User: The site on this target, a DUF2849 domain-containing protein from Pseudomonadota, features a helical glutamate beside small and hydrophobic residues. How does this nanobody meet it?

Target: MTSPLQRKLKISGPTVVTANRLADGISVWLTATGGWSETIAQAAVGTTSDEVLRLLDIAHADEITAVGAYPAPAVLAADGTPQPANLRERIRVTGPTISLPGAA

Starting nanobody: QVQLQESGGGLVQAGGSLRLSCTVSGRISSSLNLGWFRQAAGKGREFVAAMKWSLDITYHTDSVKGRFTISKDSAKNTMYLQMNSLKPEDTAVYYCAHLFFWVVNPSIDDVDNWGQGTQVTVSS

Co-folded model of the target and the binder:
Amino acid sequence: MTSPLQRKLKISGPTVVTANRLADGISVWLTATGGWSETIAQAAVGTTSDEVLRLLDIAHADEITAVGAYPAPAVLAADGTPQPANLRERIRVTGPTISLPGAA
Amino acid sequence: QVQLQESGGGLVQAGGSLRLSCTVSGRISSSLNLGWFRQAAGKGREFVAAMKWSLDITYHTDSVKGRFTISKDSAKNTMYLQMNSLKPEDTAVYYCAHLFFWVVNPSIDDVDNWGQGTQVTVSS
């Protein structure tokens, strides 16, 4: 008889937790103190499954502020600043790349 | 679970140099995030520099950038803070700190545990 399996999160490297702010739908990133930042540069970074699970627990405790929290891959710049690791996450940071005619 | 012991503080003249050490022991994880903070008399603890041990990534606050260098000796489980061009305003108790997660420019709320501190006094 095996005990129930504990959930394990598999990660491949530095990881941040990102969600969408409920009030306006913008992309936000979880900070170490449980707040949400509009810039990925301020995100807390987990590099082990346990750290990322702890960050996810923090994010899920604040479902009123931000929804849909998930672990997203990141790379660390030379100064340790987290940056998006793939196209999906780059788009969340930079937004649409197409200029709209007549935008004011 | 990580224990931290600072050493190397002392009295030094302005313009001088000093190297602080932080020896790390106990249950050391593969994701070791360490930092240096300092506290001047009558002020709060402020961030100085941090290192993500496994990746050799370092971050320094602007006021010490170019003057202070964080480094490590993995064989001795020791982090260093080399302080050059010291100024009287660098006078403080310097603390080694273990961080919960990697974050640039961390605050005291990001700290899991602290060393006991070592006094650095820079005379004019």
């Amino acid at each position: 008889m095996t005990s129930p399996l504990q959930r394990k999160l598999k990660i491949s490297g530095p990881t941040v937790v990102t969600a969408n702010r409920l009030a306006d739908g913008i992309s936000v990133w979880l900070t170490a103190t449980g707040g949400w930042s509009e810039t990925i540069a301020q995100a807390a970074v987990g590099t082990t499954s346990d750290e990322v699970l702890r960050l996810l627990d923090i994010a899920h405790a604040d479902e009123i502020t931000a929804v849909g929290a998930y672990p997203a891959p990141a790379v660390l710049a030379a100064d340790g600043t987290p940056q998006p690791a793939n196209l999906r996450e780059r788009i969340r940071v930079t937004g649409p790349t197409i200029s709209l005619p007549g935008a004011a | 679970q990580v224990q931290l012991q600072e050493s190397g503080g002392g009295l030094v003249q302005a313009g001088g140099s000093l190297r602080l050490s932080c020896t790390v022991s106990g249950r050391i994880s593969s994701s070791l995030n360490l930092g240096w903070f300092r506290q001047a008399a009558g002020k709060g603890r402020e961030f100085v520099a941090a290192m993500k041990w496994s990746l050799d990534i370092t971050y320094h606050t602007d006021s010490v950038k170019g003057r202070f260098t964080i480094s490590k000796d993995s064989a001795k489980n020791t982090m260093y803070l080399q302080m050059n061009s010291l100024k009287p305003e660098d006078t403080a108790v310097y603390y080694c700190a273990h961080l919960f997660f990697w974050v640039v420019n961390p605050s005291i709320d990001d700290v899991d545990n602290w060393g006991q501190g070592t006094q650095v006094t820079v005379s004019s």

Model: Structures and binding outcomes here all come from computation, not experiment, and numbering is sequential along each chain. That glutamate, E51, and the target's T47 form hydrogen bonds with the binder's S31 in CDR1. From CDR3, F101 lies against the target's A32, A44, E51, R54, L55 and I58, while W102 meets V45, L76 and G80. Each candidate is compared with the template, the best design so far.

User: What happens with F to Y at position 101 and W to F at position 102?

Model: Predicted affinity is far lower. The model cannot place this candidate reliably, so its contacts are unknown. The replacements add a hydroxyl in a largely hydrophobic patch and remove the indole NH that presumably bonds to the target's G80 backbone.

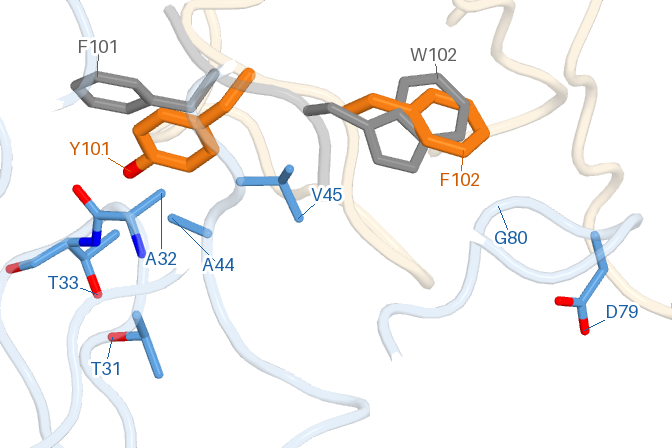
F to Y at 101 and W to F at 102, overlaid on the earlier pose near target A44, V45 and G80, with old side chains gray, new ones orange and target residues blue. Each close-up shows one of several predicted models, with close polar atoms joined by dashes; the text counts only contacts that most of the models share.

User: And F to Y at position 101 alone?

Model: It is a poorer predicted binder, again with uncertain placement. The hydroxyl may be hard to accommodate near the target's L55 and I58.

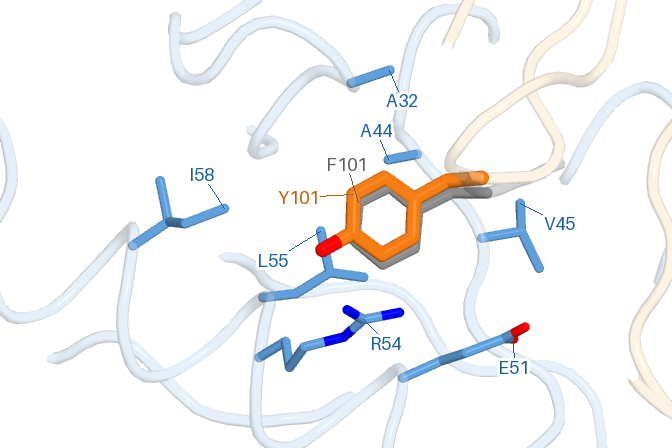
F to Y at 101, with target A44, E51, L55 and I58.

User: What about S to Y at position 31 with D to V at position 110?

Model: The calculation disfavors the pair. Y31 rests against the target's T47 and T48, giving up serine's hydrogen bonds to T47 and E51. In CDR3, V110 and V103 gain contact with target A32, while the binder's Y59 leaves target D79. The added packing may not repay the lost bonds.

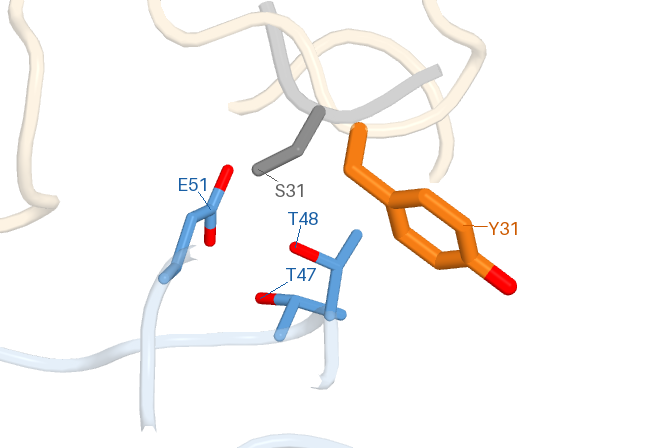
S to Y at 31, with target T47, T48 and E51.

User: How does I to F at position 57 fare?

Model: It is predicted to bind much worse. I57, in CDR2, sits against the target's L76. The candidate has no dependable pose, but a rigid ring may fit poorly where the branched chain does.

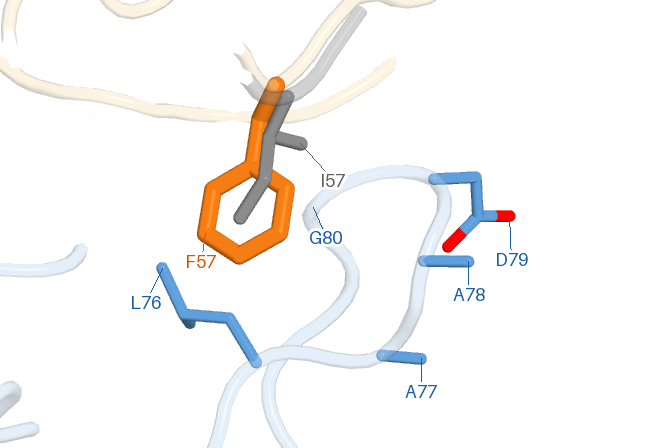
I to F at 57, with target L76, A77 and A78.

User: Suppose Y to G at position 59 accompanies F to Y at position 101?

Model: By the model, binding is far less likely, and the pose is unresolved. Glycine removes the CDR2 side chain touching target D79 and may loosen the backbone. The drop exceeds that of Y101 alone, suggesting an added cost.

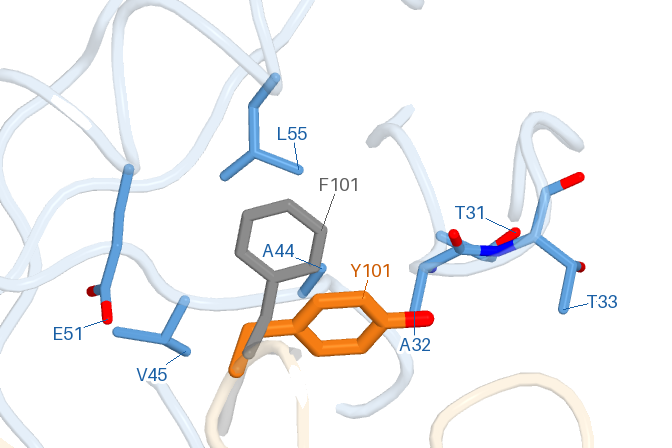
F to Y at 101, overlaid on the earlier pose near target A44, E51 and L55.

User: What does F to E at position 101 do?

Model: Predicted affinity falls sharply. No trustworthy pose emerges, but a carboxylate here would face hydrophobic residues and the target's like-charged E51, even with R54 nearby.

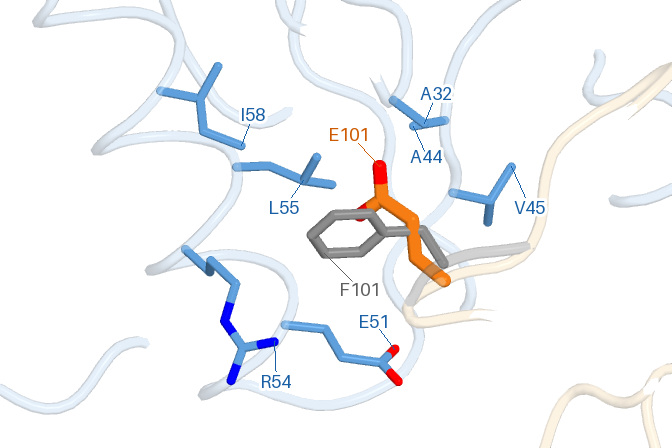
F to E at 101, overlaid on the earlier pose near target E51, R54 and L55.

User: And F to K at position 101?

Model: This is also a much poorer predicted binder, with no reliable placement. Lysine could in principle pair with target E51, but with both charges disfavored, the patch seems to prefer a nonpolar ring.

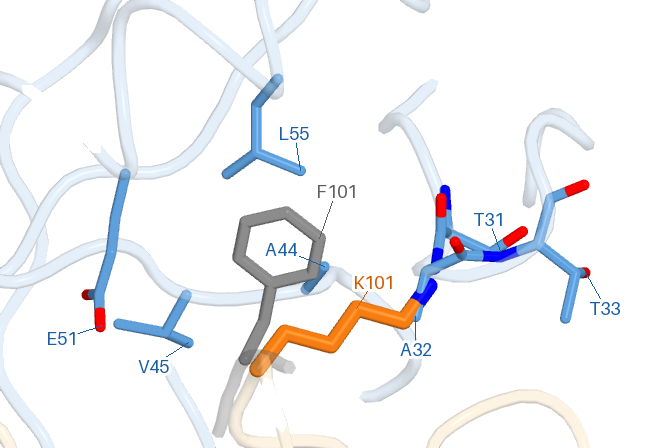
F to K at 101, overlaid on the earlier pose near target A44, E51 and L55.

User: What about F to A at position 100 and V to A at position 104?

Model: The calculation favors this candidate, which becomes the template. Like the phenylalanine, A100 only grazes the target's E51 and R54. A104 keeps valine's contact with target T81 but loses G80. Less bulk may help CDR3 settle, though the contacts do not explain the gain or show which replacement provides it.

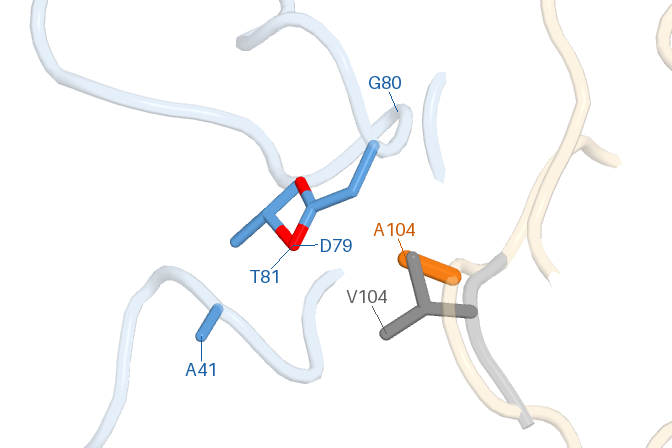
V to A at 104, with target G80 and T81.

User: From there, A to S at position 104 with D to V at position 110?

Model: It is predicted to bind far worse. S104 keeps target T81 and adds a hydrogen bond to the A41 backbone, V110 touches A32 as aspartate does, and the binder's V103 and D109 gain contacts. However, S31 loses its bond to target T47. That may matter, but hardly explains so large a drop.

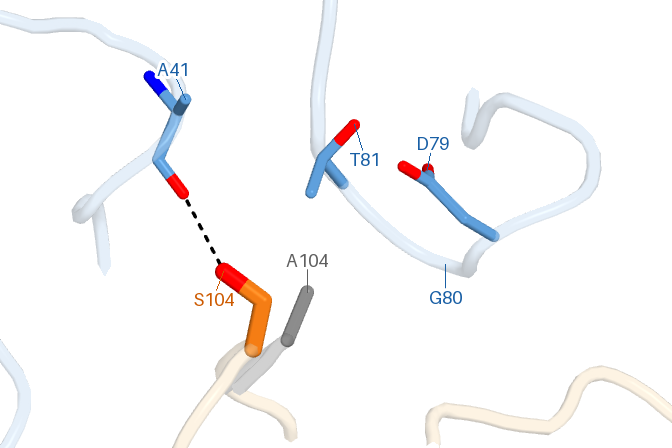
A to S at 104, with target A41 and T81.

User: How about A to K at position 100 and F to W at position 101?

Model: The pair is strongly disfavored by the calculation, and its pose is uncertain. Lysine would put a charge near target R54 as well as E51, and tryptophan may overfill phenylalanine's space. Either could be responsible.

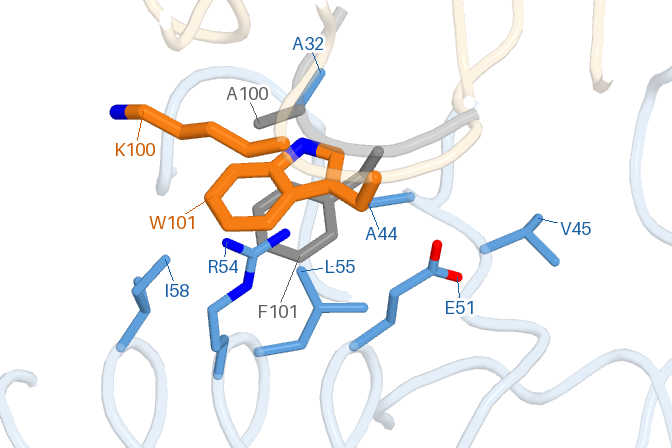
A to K at 100 and F to W at 101, with target E51, R54 and L55.

User: What comes of S to K at position 31 and D to I at position 109?

Model: Predicted affinity is much lower. K31 merely brushes the target's T48 and E51, forming no salt bridge and losing serine's hydrogen bonds. I109, in CDR3, makes fuller contact with target T33. As with tyrosine, a long side chain at 31 seems to miss the polar partners.

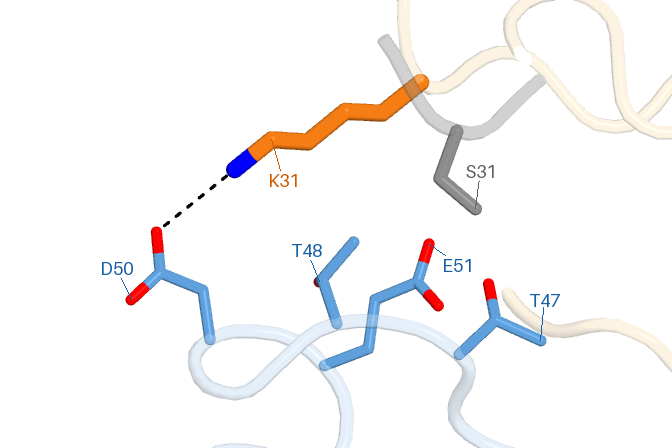
S to K at 31, with target T47, T48 and E51.

User: And W to I at position 102 with D to M at position 110?

Model: This candidate is far less likely to bind, by the model, which cannot settle on a pose. Isoleucine has no side-chain donor for the target's G80 backbone, and methionine changes the contact at A32. Their effects cannot be separated.

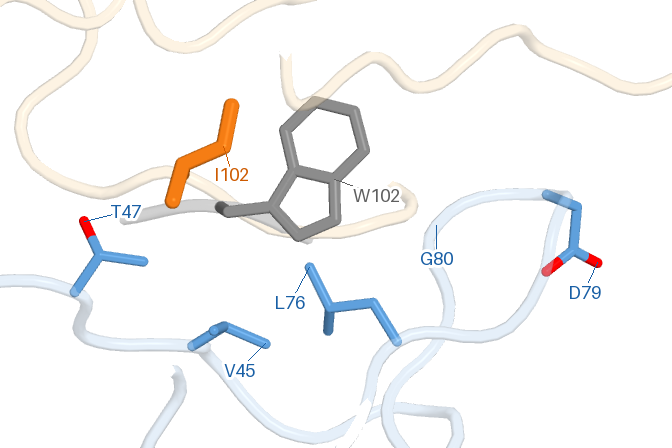
W to I at 102, with target V45, L76 and G80.

User: What about L to G at position 55 and Y to W at position 59?

Model: They make a much poorer predicted binder. Neither residue at the binder's position 55 holds a lasting contact, and W59 adds target G80 to D79. Yet S31 loses its bonds to target T47 and E51, and I57 leaves L76, so altering CDR2 may shift the wider interface.

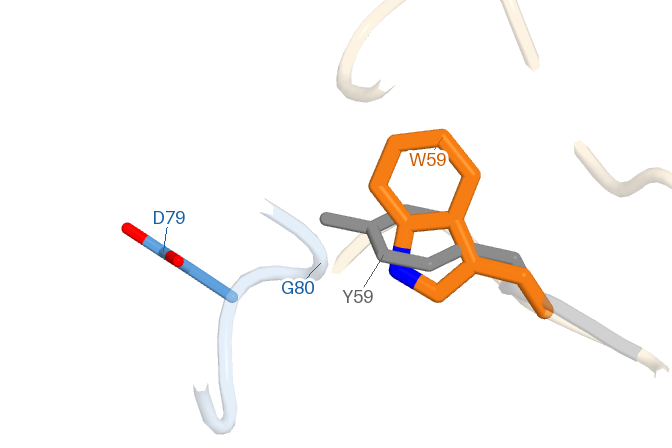
Y to W at 59 near target D79 and G80, with the old binder overlaid on the new pose.

User: How does W to F at position 102 do alone?

Model: It is predicted to bind much worse. F102 keeps the main-chain hydrogen bond with target V45 and still touches V45 and G80, but the bond to G80's backbone disappears. S31 also loses its bond to target T47, and F101 its contact with E51. New contacts, including a salt bridge from the binder's K52 to E51, do not compensate. The indole NH therefore looks important.

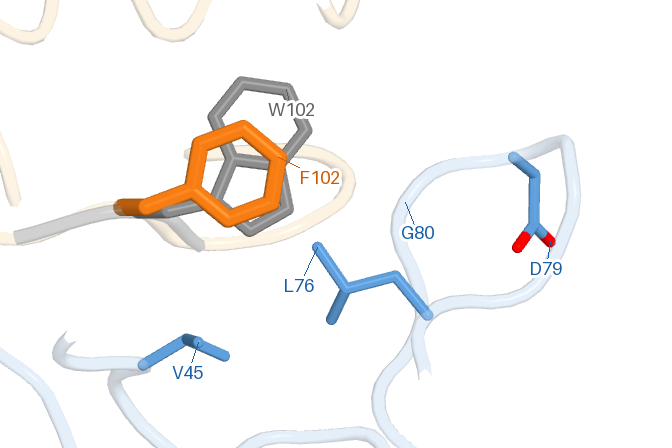
W to F at 102, with target V45 and G80.

User: And Y to P at position 59?

Model: Predicted affinity is higher, and this becomes the template. P59 touches target D79 more lightly than tyrosine, while the binder's A104 gains contact with G80. Proline's compact, rigid ring may improve the seating, something flexible glycine or bulky tryptophan would not offer, though neither appears alone.

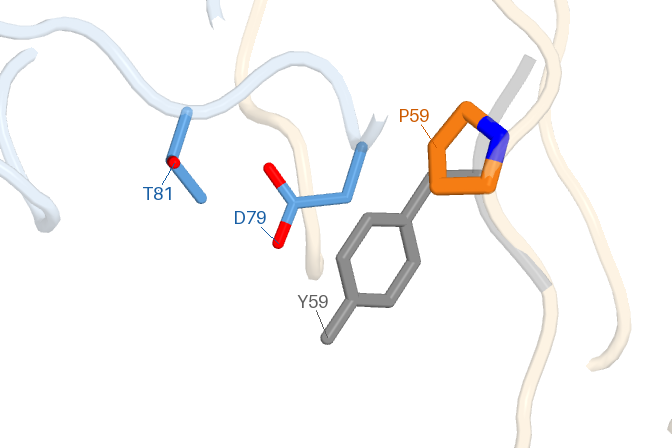
Y to P at 59, with target D79 and T81.

User: What happens with I to W at position 57 and F to Y at position 101?

Model: The calculation strongly disfavors them. W57 skims the target's L76, A77, A78 and G80 instead of nestling against L76. Y101 keeps A44, E51 and L55 but loses R54 and I58. Both larger side chains appear to fit less snugly.

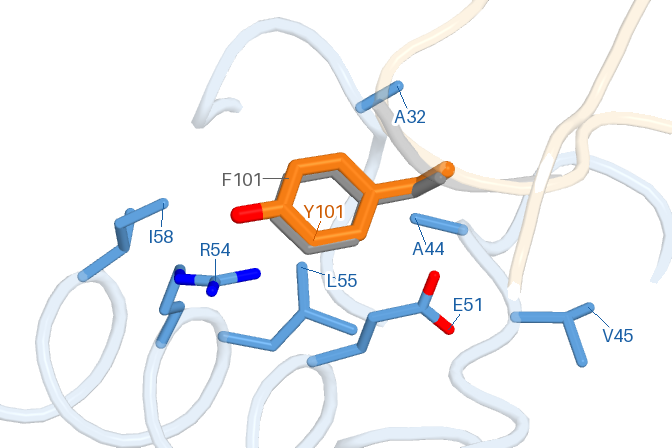
F to Y at 101, with target E51, R54, L55 and I58.

User: What about S to N at position 31 and K to S at position 52?

Model: This is a better predicted binder and becomes the template. N31 preserves the hydrogen bonds to target T47 and E51, while S52 gives up lysine's bond and packing with T47. Neighbors step in: the binder's N33 bonds to E51, its S54 bonds to T47, and its L55 leans against T47. Removing lysine may make room for them, but neither replacement is isolated.

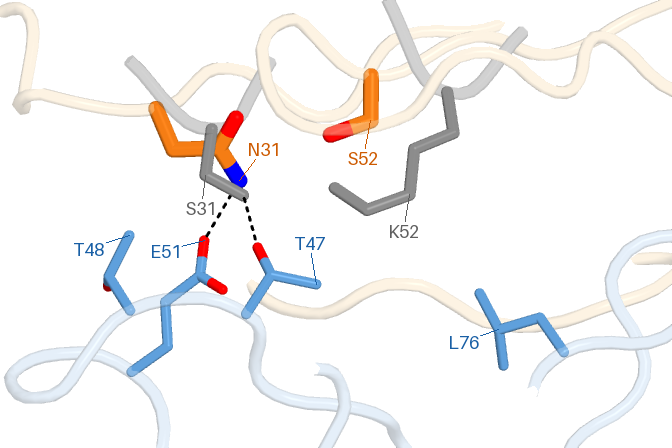
S to N at 31 and K to S at 52, with target T47 and E51.

User: And L to A at position 55 with D to R at position 109?

Model: Binding is less likely, by the model. The binder's L55 now lies against target T47 and L76, which alanine scarcely reaches. Position 109 stays marginal at target T33, so lost packing is a plausible cause, although the charge reversal could contribute.

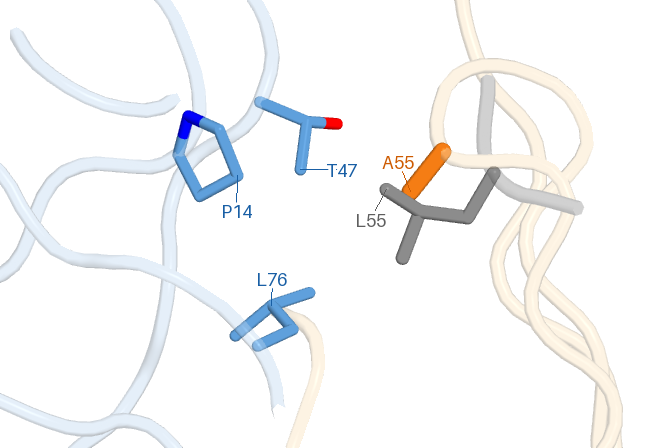
L to A at 55, with target T47 and L76.

User: What about N to K at position 33 and F to W at position 101?

Model: Predicted affinity is far lower, with no credible pose. Lysine replaces the CDR1 asparagine bonded to target E51, and tryptophan may again crowd the hydrophobic patch. Their separate costs are unknown.

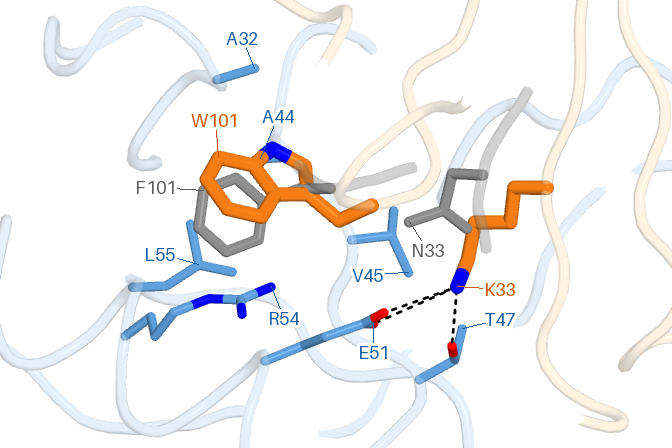
N to K at 33 and F to W at 101, with target T47, E51 and L55.

User: Which design is best overall?

Model: It carries N31, S52, P59, A100 and A104, has a confidently modelled interface, and is predicted to bind far better than the start.

Final nanobody: QVQLQESGGGLVQAGGSLRLSCTVSGRISSNLNLGWFRQAAGKGREFVAAMSWSLDITPHTDSVKGRFTISKDSAKNTMYLQMNSLKPEDTAVYYCAHLAFWVANPSIDDVDNWGQGTQVTVSS

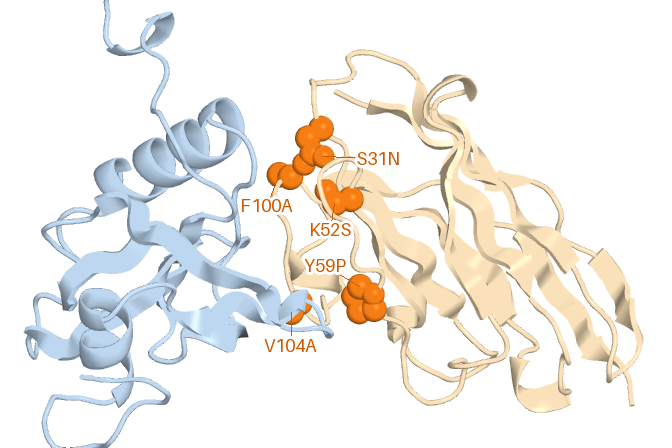
The final complex, with the target pale blue, the binder pale orange and side chains that differ from the start as orange spheres.

User: What does this target want from a binder?

Model: The predictions favor phenylalanine at 101, against the target's A44, E51, R54, L55 and I58, and tryptophan at 102, hydrogen-bonded to the V45 and G80 backbones. They favor short, neutral polar residues at 31, 33 and 54 for the target's T47 and E51, and branched hydrophobic ones at 55 and 57 against its L76. Proline suits 59, while serine at 52 and alanines at 100 and 104 are supported only in combination.

The predictions argue against a charge or hydroxyl at 101, losing the indole at 102, and aromatic bulk at 57. Less certainly, since these come only in pairs, they disfavor tryptophan at 101 and long side chains at 31 or 33.